Engineer: This site mixes exposed hydrophobic side chains and backbone hydrogen-bonding groups with nearby lysines and an arginine. How does a small protein cover the greasy parts while satisfying the polar ones? The target is galactose oxidase from Rotaria, possibly just one domain of it.

Target sequence: MTRTRAAHTAILLSSGKVLVTGGETYPNVWASCEIYDPSTGKWNNVTSMTEERSSHTTTLLKSGKVLATGGYGNTRSWDSSEIYDPSTGKWNPSARLSKARVYHTATLLNSGKVLVIGGE

Starting minibinder, 71 residues: LPRMTARVIEQDDDEVLVDATLVYPDGRRETVEFTVPRSMDLRSSDWDIVFDDEDDNVPNERVEFDGLDVQ

Analyst: All structures and binding effects here are computed, not measured. The binder's fourth strand pairs with the target backbone, D48 to target V116 and V50 to target V114. Binder V32, F34 and W47 cover a patch formed by target L109, L115 and I117, while binder D46 and D48 form salt bridges with target K99 and R101. Each round's substitutions are made on the parent, the leading binder at that point, and judged against it.

Engineer: What does V36D/D46P do?

Analyst: The pair is predicted to be neutral, so the parent stays. D36 turns a glancing contact with target T105 into a hydrogen bond. P46, in a loop, loses the salt bridge to target K99 but keeps the backbone hydrogen bonds to target R101 and G118. That bridge may be dispensable, or the new bond may compensate.

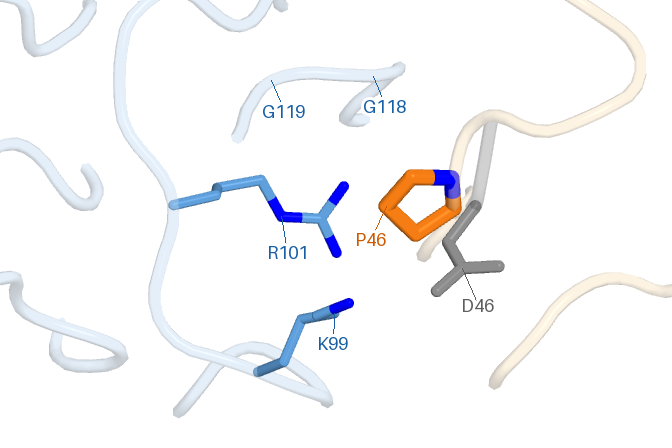
D46P near target K99, R101 and G118, with the old side chain gray, the new one orange and target residues blue. In every panel, a dashed line is a polar contact in that particular model; the discussion ignores those that don't recur across predictions.

Engineer: And L42F?

Analyst: The calculation has no real preference, and L42 is retained. This loop leucine only grazes target I117, and phenylalanine finds no lasting contact, so the extra bulk seems to add nothing.

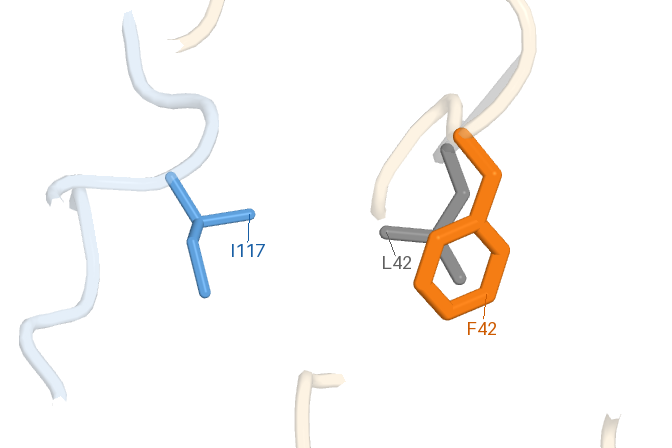
L42F beside target I117.

Engineer: How about Y24F/L42E/D46N?

Analyst: The set is disfavored by the calculation and dropped. No reliable bound structure emerges, so there are no new contacts to read. It removes a hydroxyl near target K113, puts a charge beside hydrophobic target I117, and neutralizes the partner of target K99. Any of these could contribute.

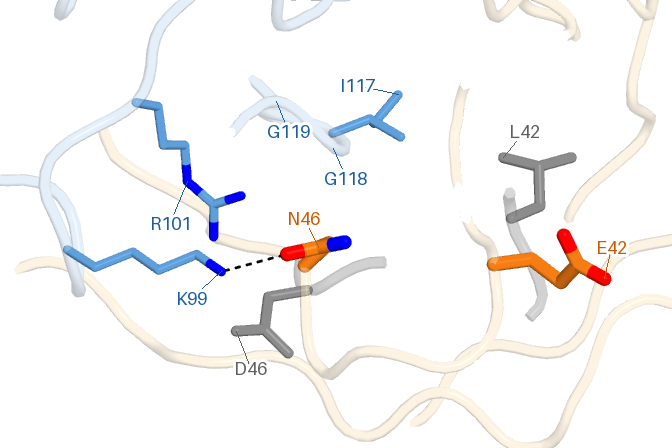
D46N and L42E with target K99, R101, I117 and G118.

Engineer: What happens with M4L/D48E/V50I?

Analyst: The modelled interface improves, and this becomes the parent. On the pairing strand, E48 keeps the hydrogen bonds to target S98 and the salt bridge to target R101, and now also lies against that arginine. I50 extends from target L67 to L97, V114 and V116. Both keep their backbone pairing, while L4 has less contact with target L115 than methionine did. Slightly larger side chains plausibly fill the seam better, though no substitution is isolated.

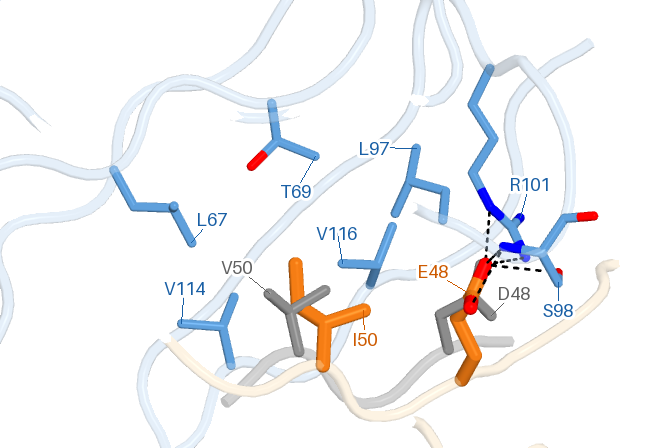
D48E and V50I among target L67, L97, S98, R101, V114 and V116.

Engineer: What about T31R, on the third strand?

Analyst: Predicted binding is essentially unchanged, and T31 stays. Threonine and arginine alike only brush target N110, so the added charge appears to have no partner.

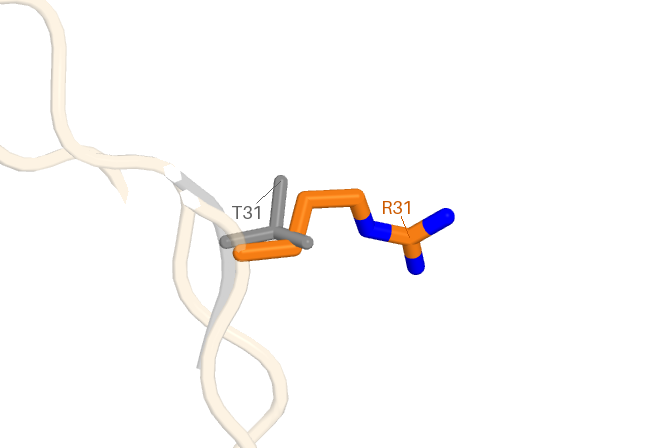
T31R, with no target residue near enough to draw.

Engineer: Does V36N make a difference?

Analyst: It is computed to be neutral and is not adopted. Valine rests against target T105, and asparagine keeps that contact while adding a hydrogen bond. A polar group gives up water to make such a bond, which may explain the even trade.

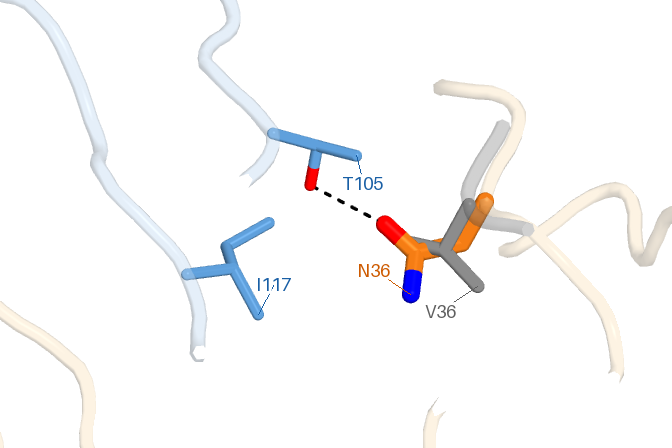
V36N near target T105 and I117.

Engineer: And E54T?

Analyst: The modelled interface neither improves nor deteriorates, leaving the parent in place. Binder E54, in a loop, has a salt bridge to target K65, whereas threonine makes no persistent contact. An exposed ion pair like this is probably worth little.

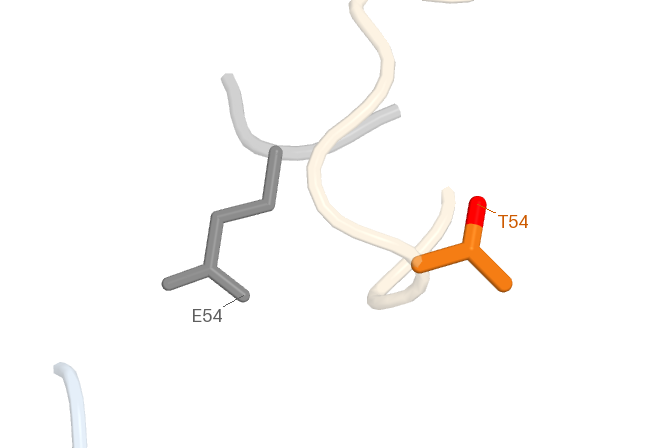
E54T with the old binder overlaid on the new pose and no target residue near enough to draw.

Engineer: How does E33L fare?

Analyst: It is predicted to be neutral too, so E33 remains. Either side chain merely skims target T107. A hydrophobic residue presumably needs a surface to bury against before it helps.

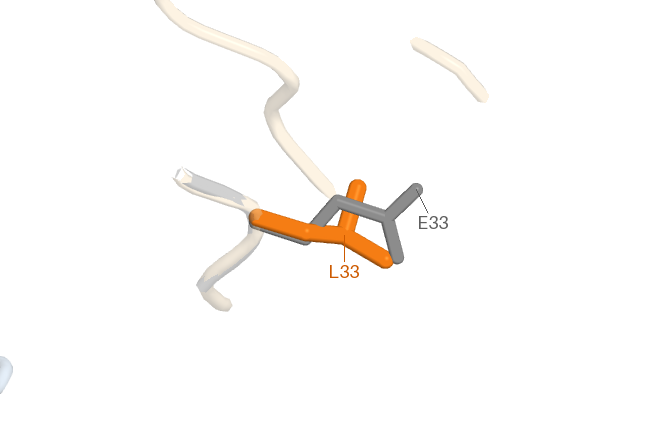
E33L, with no target residue within drawing range.

Engineer: What comes of E30V/M40D/W47D?

Analyst: It is predicted to diminish binding sharply and is discarded. The complex cannot be modelled with confidence. In the parent, E30 hydrogen-bonds to the backbone of target N110 and S111, which a valine side chain cannot do. M40 and W47 both cover target I117, so two carboxylates there would likely be costly to bury. The shares of the loss cannot be separated.

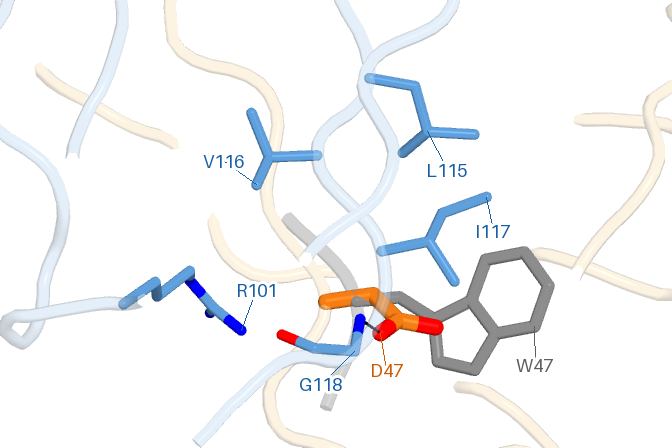
W47D with target R101, L115, V116, I117 and G118.

Engineer: And R29T/F51Y/V58E?

Analyst: The calculation neither favors nor disfavors it, and none is kept. Binder position 29 stays off the target, Y51 leans on target K113 just as phenylalanine did, and E58 goes from no regular contact to a faint one with that lysine.

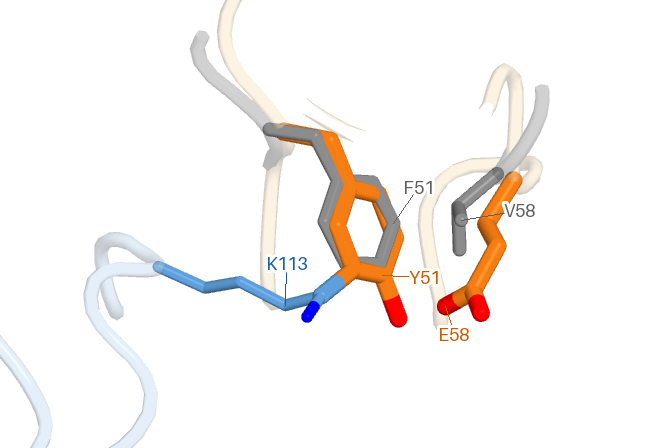
F51Y and V58E with target K113.

Engineer: What does L42Q do?

Analyst: It is computed to be unfavorable, so leucine stays. The light touch on target I117 disappears, as do contacts of binder V36 with target T105 and binder I49 with target L109. Phenylalanine was tolerated without touching I117, so I infer that hydrophobic character matters here, perhaps to support the binder's own loop.

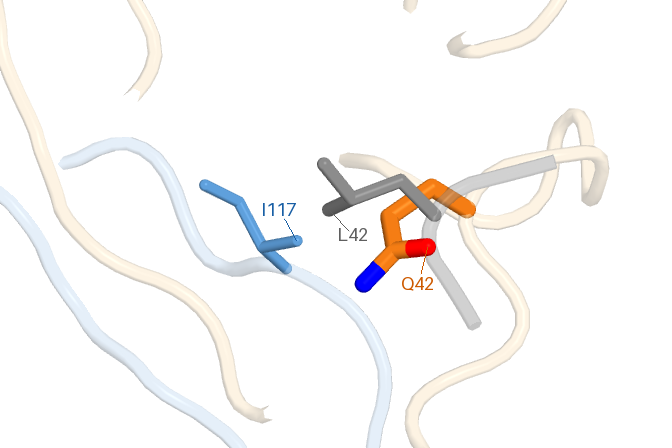
L42Q beside target I117.

Engineer: How about W47V/E48N/D52L?

Analyst: The combination is predicted to be neutral, and the parent stands. V47 still reaches target L115 and I117, suggesting that a large ring is unnecessary. N48 replaces the salt bridge to target R101 with a hydrogen bond and keeps its bonds to target S98. L52 touches target L61 as aspartate did, but loses target I83. Gains and losses could be cancelling.

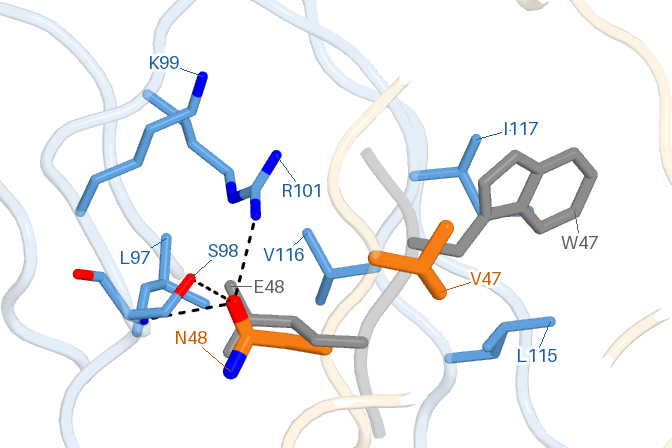
E48N and W47V with target L97, S98, R101, L115 and I117.

Engineer: What happens with F51Y/D52L/F65L?

Analyst: This set is predicted to boost binding and becomes the parent. L52 now lies against both L61 and L67 of the target, where aspartate met L61 and I83, and leucine seems a better match for that greasy surface. Y51 stays on target K113, and binder position 65 is off the interface before and after. F51Y and D52L each appeared in neutral sets, so the gain may depend on their combination or on F65L.

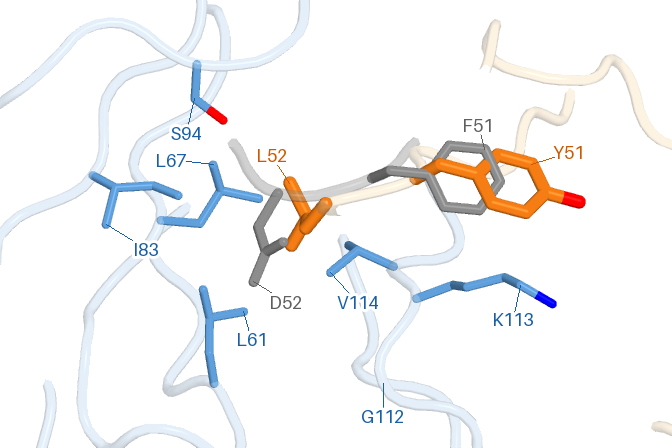
D52L and F51Y near target L61, L67, I83 and K113.

Engineer: And Y24F/M40R/Y51L?

Analyst: The modelled interface deteriorates, so these are left behind. R40 hydrogen-bonds to target T105 and the backbone of target Y103 and I117, but gives up methionine's snug fit against target I117 and G118. F24 loses tyrosine's slight contacts, and L51 still meets target K113. The new bonds may not repay the lost hydrophobic cover, although the other two substitutions cloud that reading.

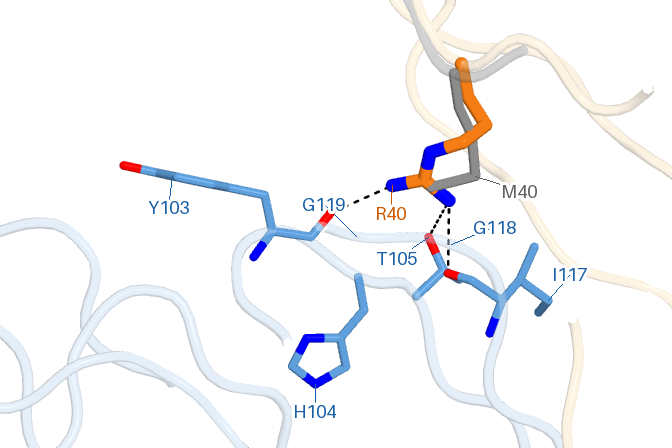
M40R with target Y103, T105, I117 and G118.

Engineer: What about E30G/V32M/D46S?

Analyst: It is predicted to be deleterious and is not carried forward. Glycine loses E30's contact with target L109 and its hydrogen bonds to target N110 and S111. M32 covers target L109 as valine did, and S46 exchanges the salt bridge to target K99 for hydrogen bonds. Since proline was tolerated at 46, E30G is my main suspect; glycine can also weaken a strand.

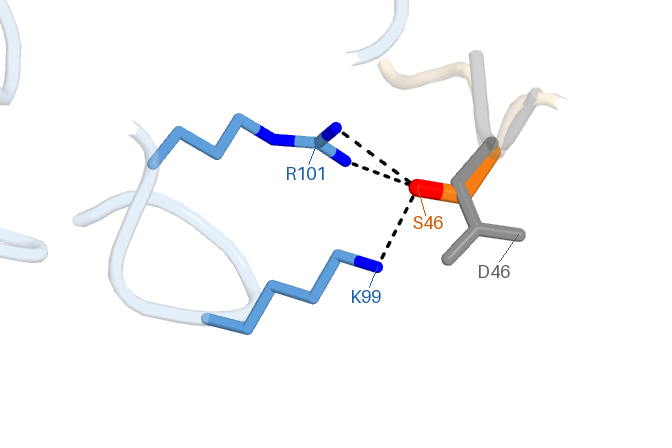
D46S with target K99 and R101.

Engineer: What does P59G do?

Analyst: It is favored by the calculation and joins the parent. Proline, on the binder's fifth strand, has no consistent target contact, and glycine only just reaches target A95. That hardly explains the gain. Releasing proline's backbone constraint may let this segment settle better.

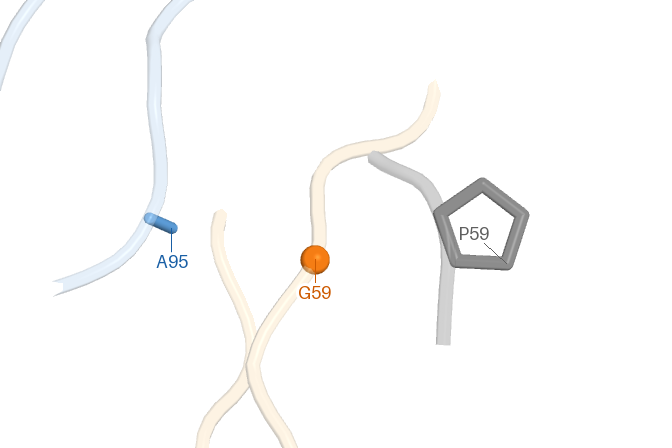
P59G beside target A95.

Engineer: And E33R/D46E?

Analyst: The pair is computed to be neutral, so nothing is adopted. R33 loses a marginal contact with target T107. E46 reproduces aspartate's salt bridge to target K99 and both backbone hydrogen bonds, so either acid seems to fit.

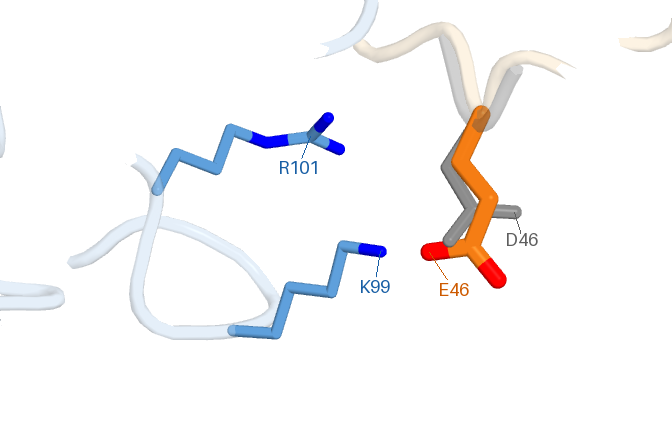
D46E with target K99 and R101.

Engineer: How does W47I/V58E fare?

Analyst: It is predicted to be beneficial, making it the new parent. I47 keeps target I117 but lets go of target L115. Where V58 simply touched target A95, E58 lies along target S94 and A95 and hydrogen-bonds to the latter's backbone. Binder L42 also closes onto target I117, and D46 gains a salt bridge to target R101. V58E appeared earlier in a neutral set, so the neighboring G59 may now position it better, or W47I may supply the gain.

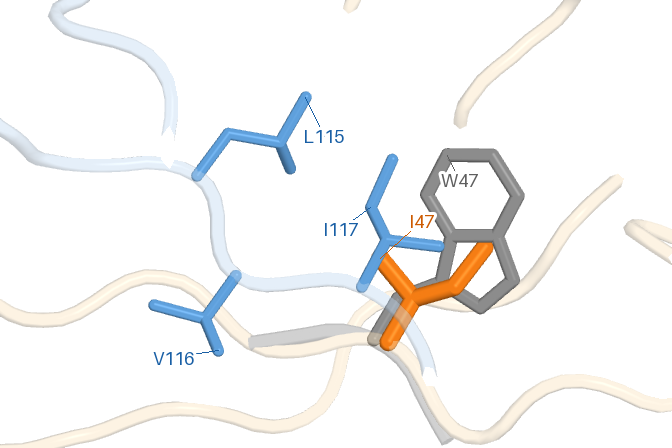
W47I with target L115, V116 and I117.

Engineer: What about E33D/E48K/Y51K?

Analyst: It is strongly disfavored by the calculation, and the parent is kept. K48 retains its backbone pairing with target V116, but loses its close fit against target L97, S98 and R101 and sets a positive charge beside that arginine. K51 still touches target K113, and D33 remains marginal at target T107. Repulsion at 48 is the likeliest cause, since both acids and asparagine were accommodated there, but it is not isolated.

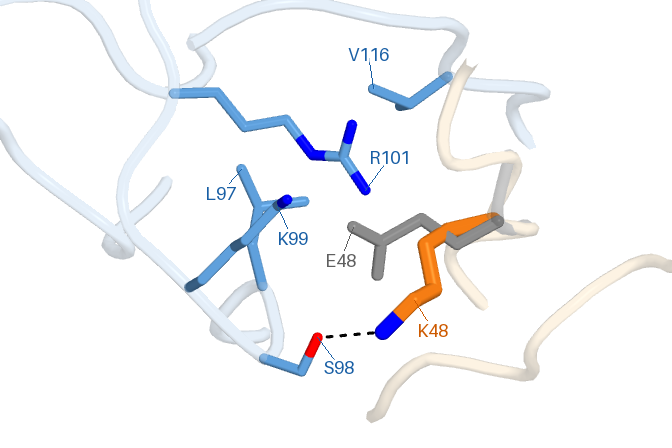
E48K with target L97, S98, R101 and V116.

Engineer: Which design comes out best overall?

Analyst: The current parent, carrying M4L/W47I/D48E/V50I/F51Y/D52L/V58E/P59G/F65L. It is predicted to bind far better than the start, with a confidently modelled interface.

Final sequence: LPRLTARVIEQDDDEVLVDATLVYPDGRRETVEFTVPRSMDLRSSDIEIIYLDEDDNEGNERVELDGLDVQ

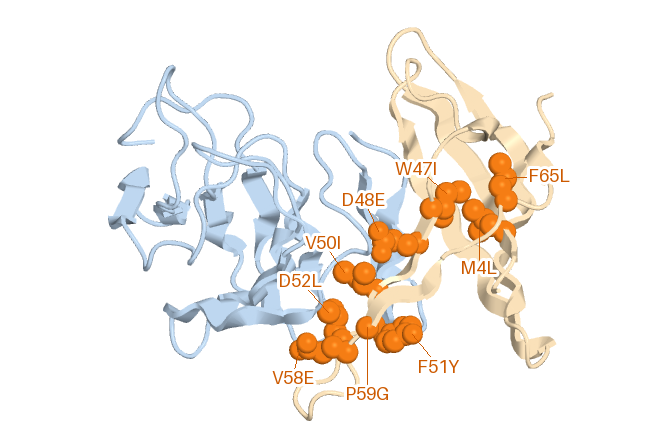
The final complex, with the target pale blue, the binder pale orange and side chains that differ from the start shown as orange spheres.

Engineer: So what does this target want from a binder?

Analyst: The predictions favor a strand paired with target V114 and V116 through binder positions 50 and 48, with hydrophobic cover alongside. That means V32, F34, M40, I47 and I49 over target L109, L115 and I117, a hydrophobic residue at 42, isoleucine at 50, and leucine at 52 against target L61 and L67. An aromatic residue at 51 sits comfortably on target K113.

Around that core, they favor acids at 46 and 48 facing target K99 and R101, though those salt bridges do not look individually essential. They also favor glutamates at 30 and 58 bonding to target backbone, and glycine over proline at 59. Binder positions 31, 33, 36 and 54 appear tolerant. The things to avoid are glutamine at 42 and, judging from combined substitutions, a positive charge at 48, charges at 40, 42 or 47 beside target I117, and loss of E30's hydrogen bonds.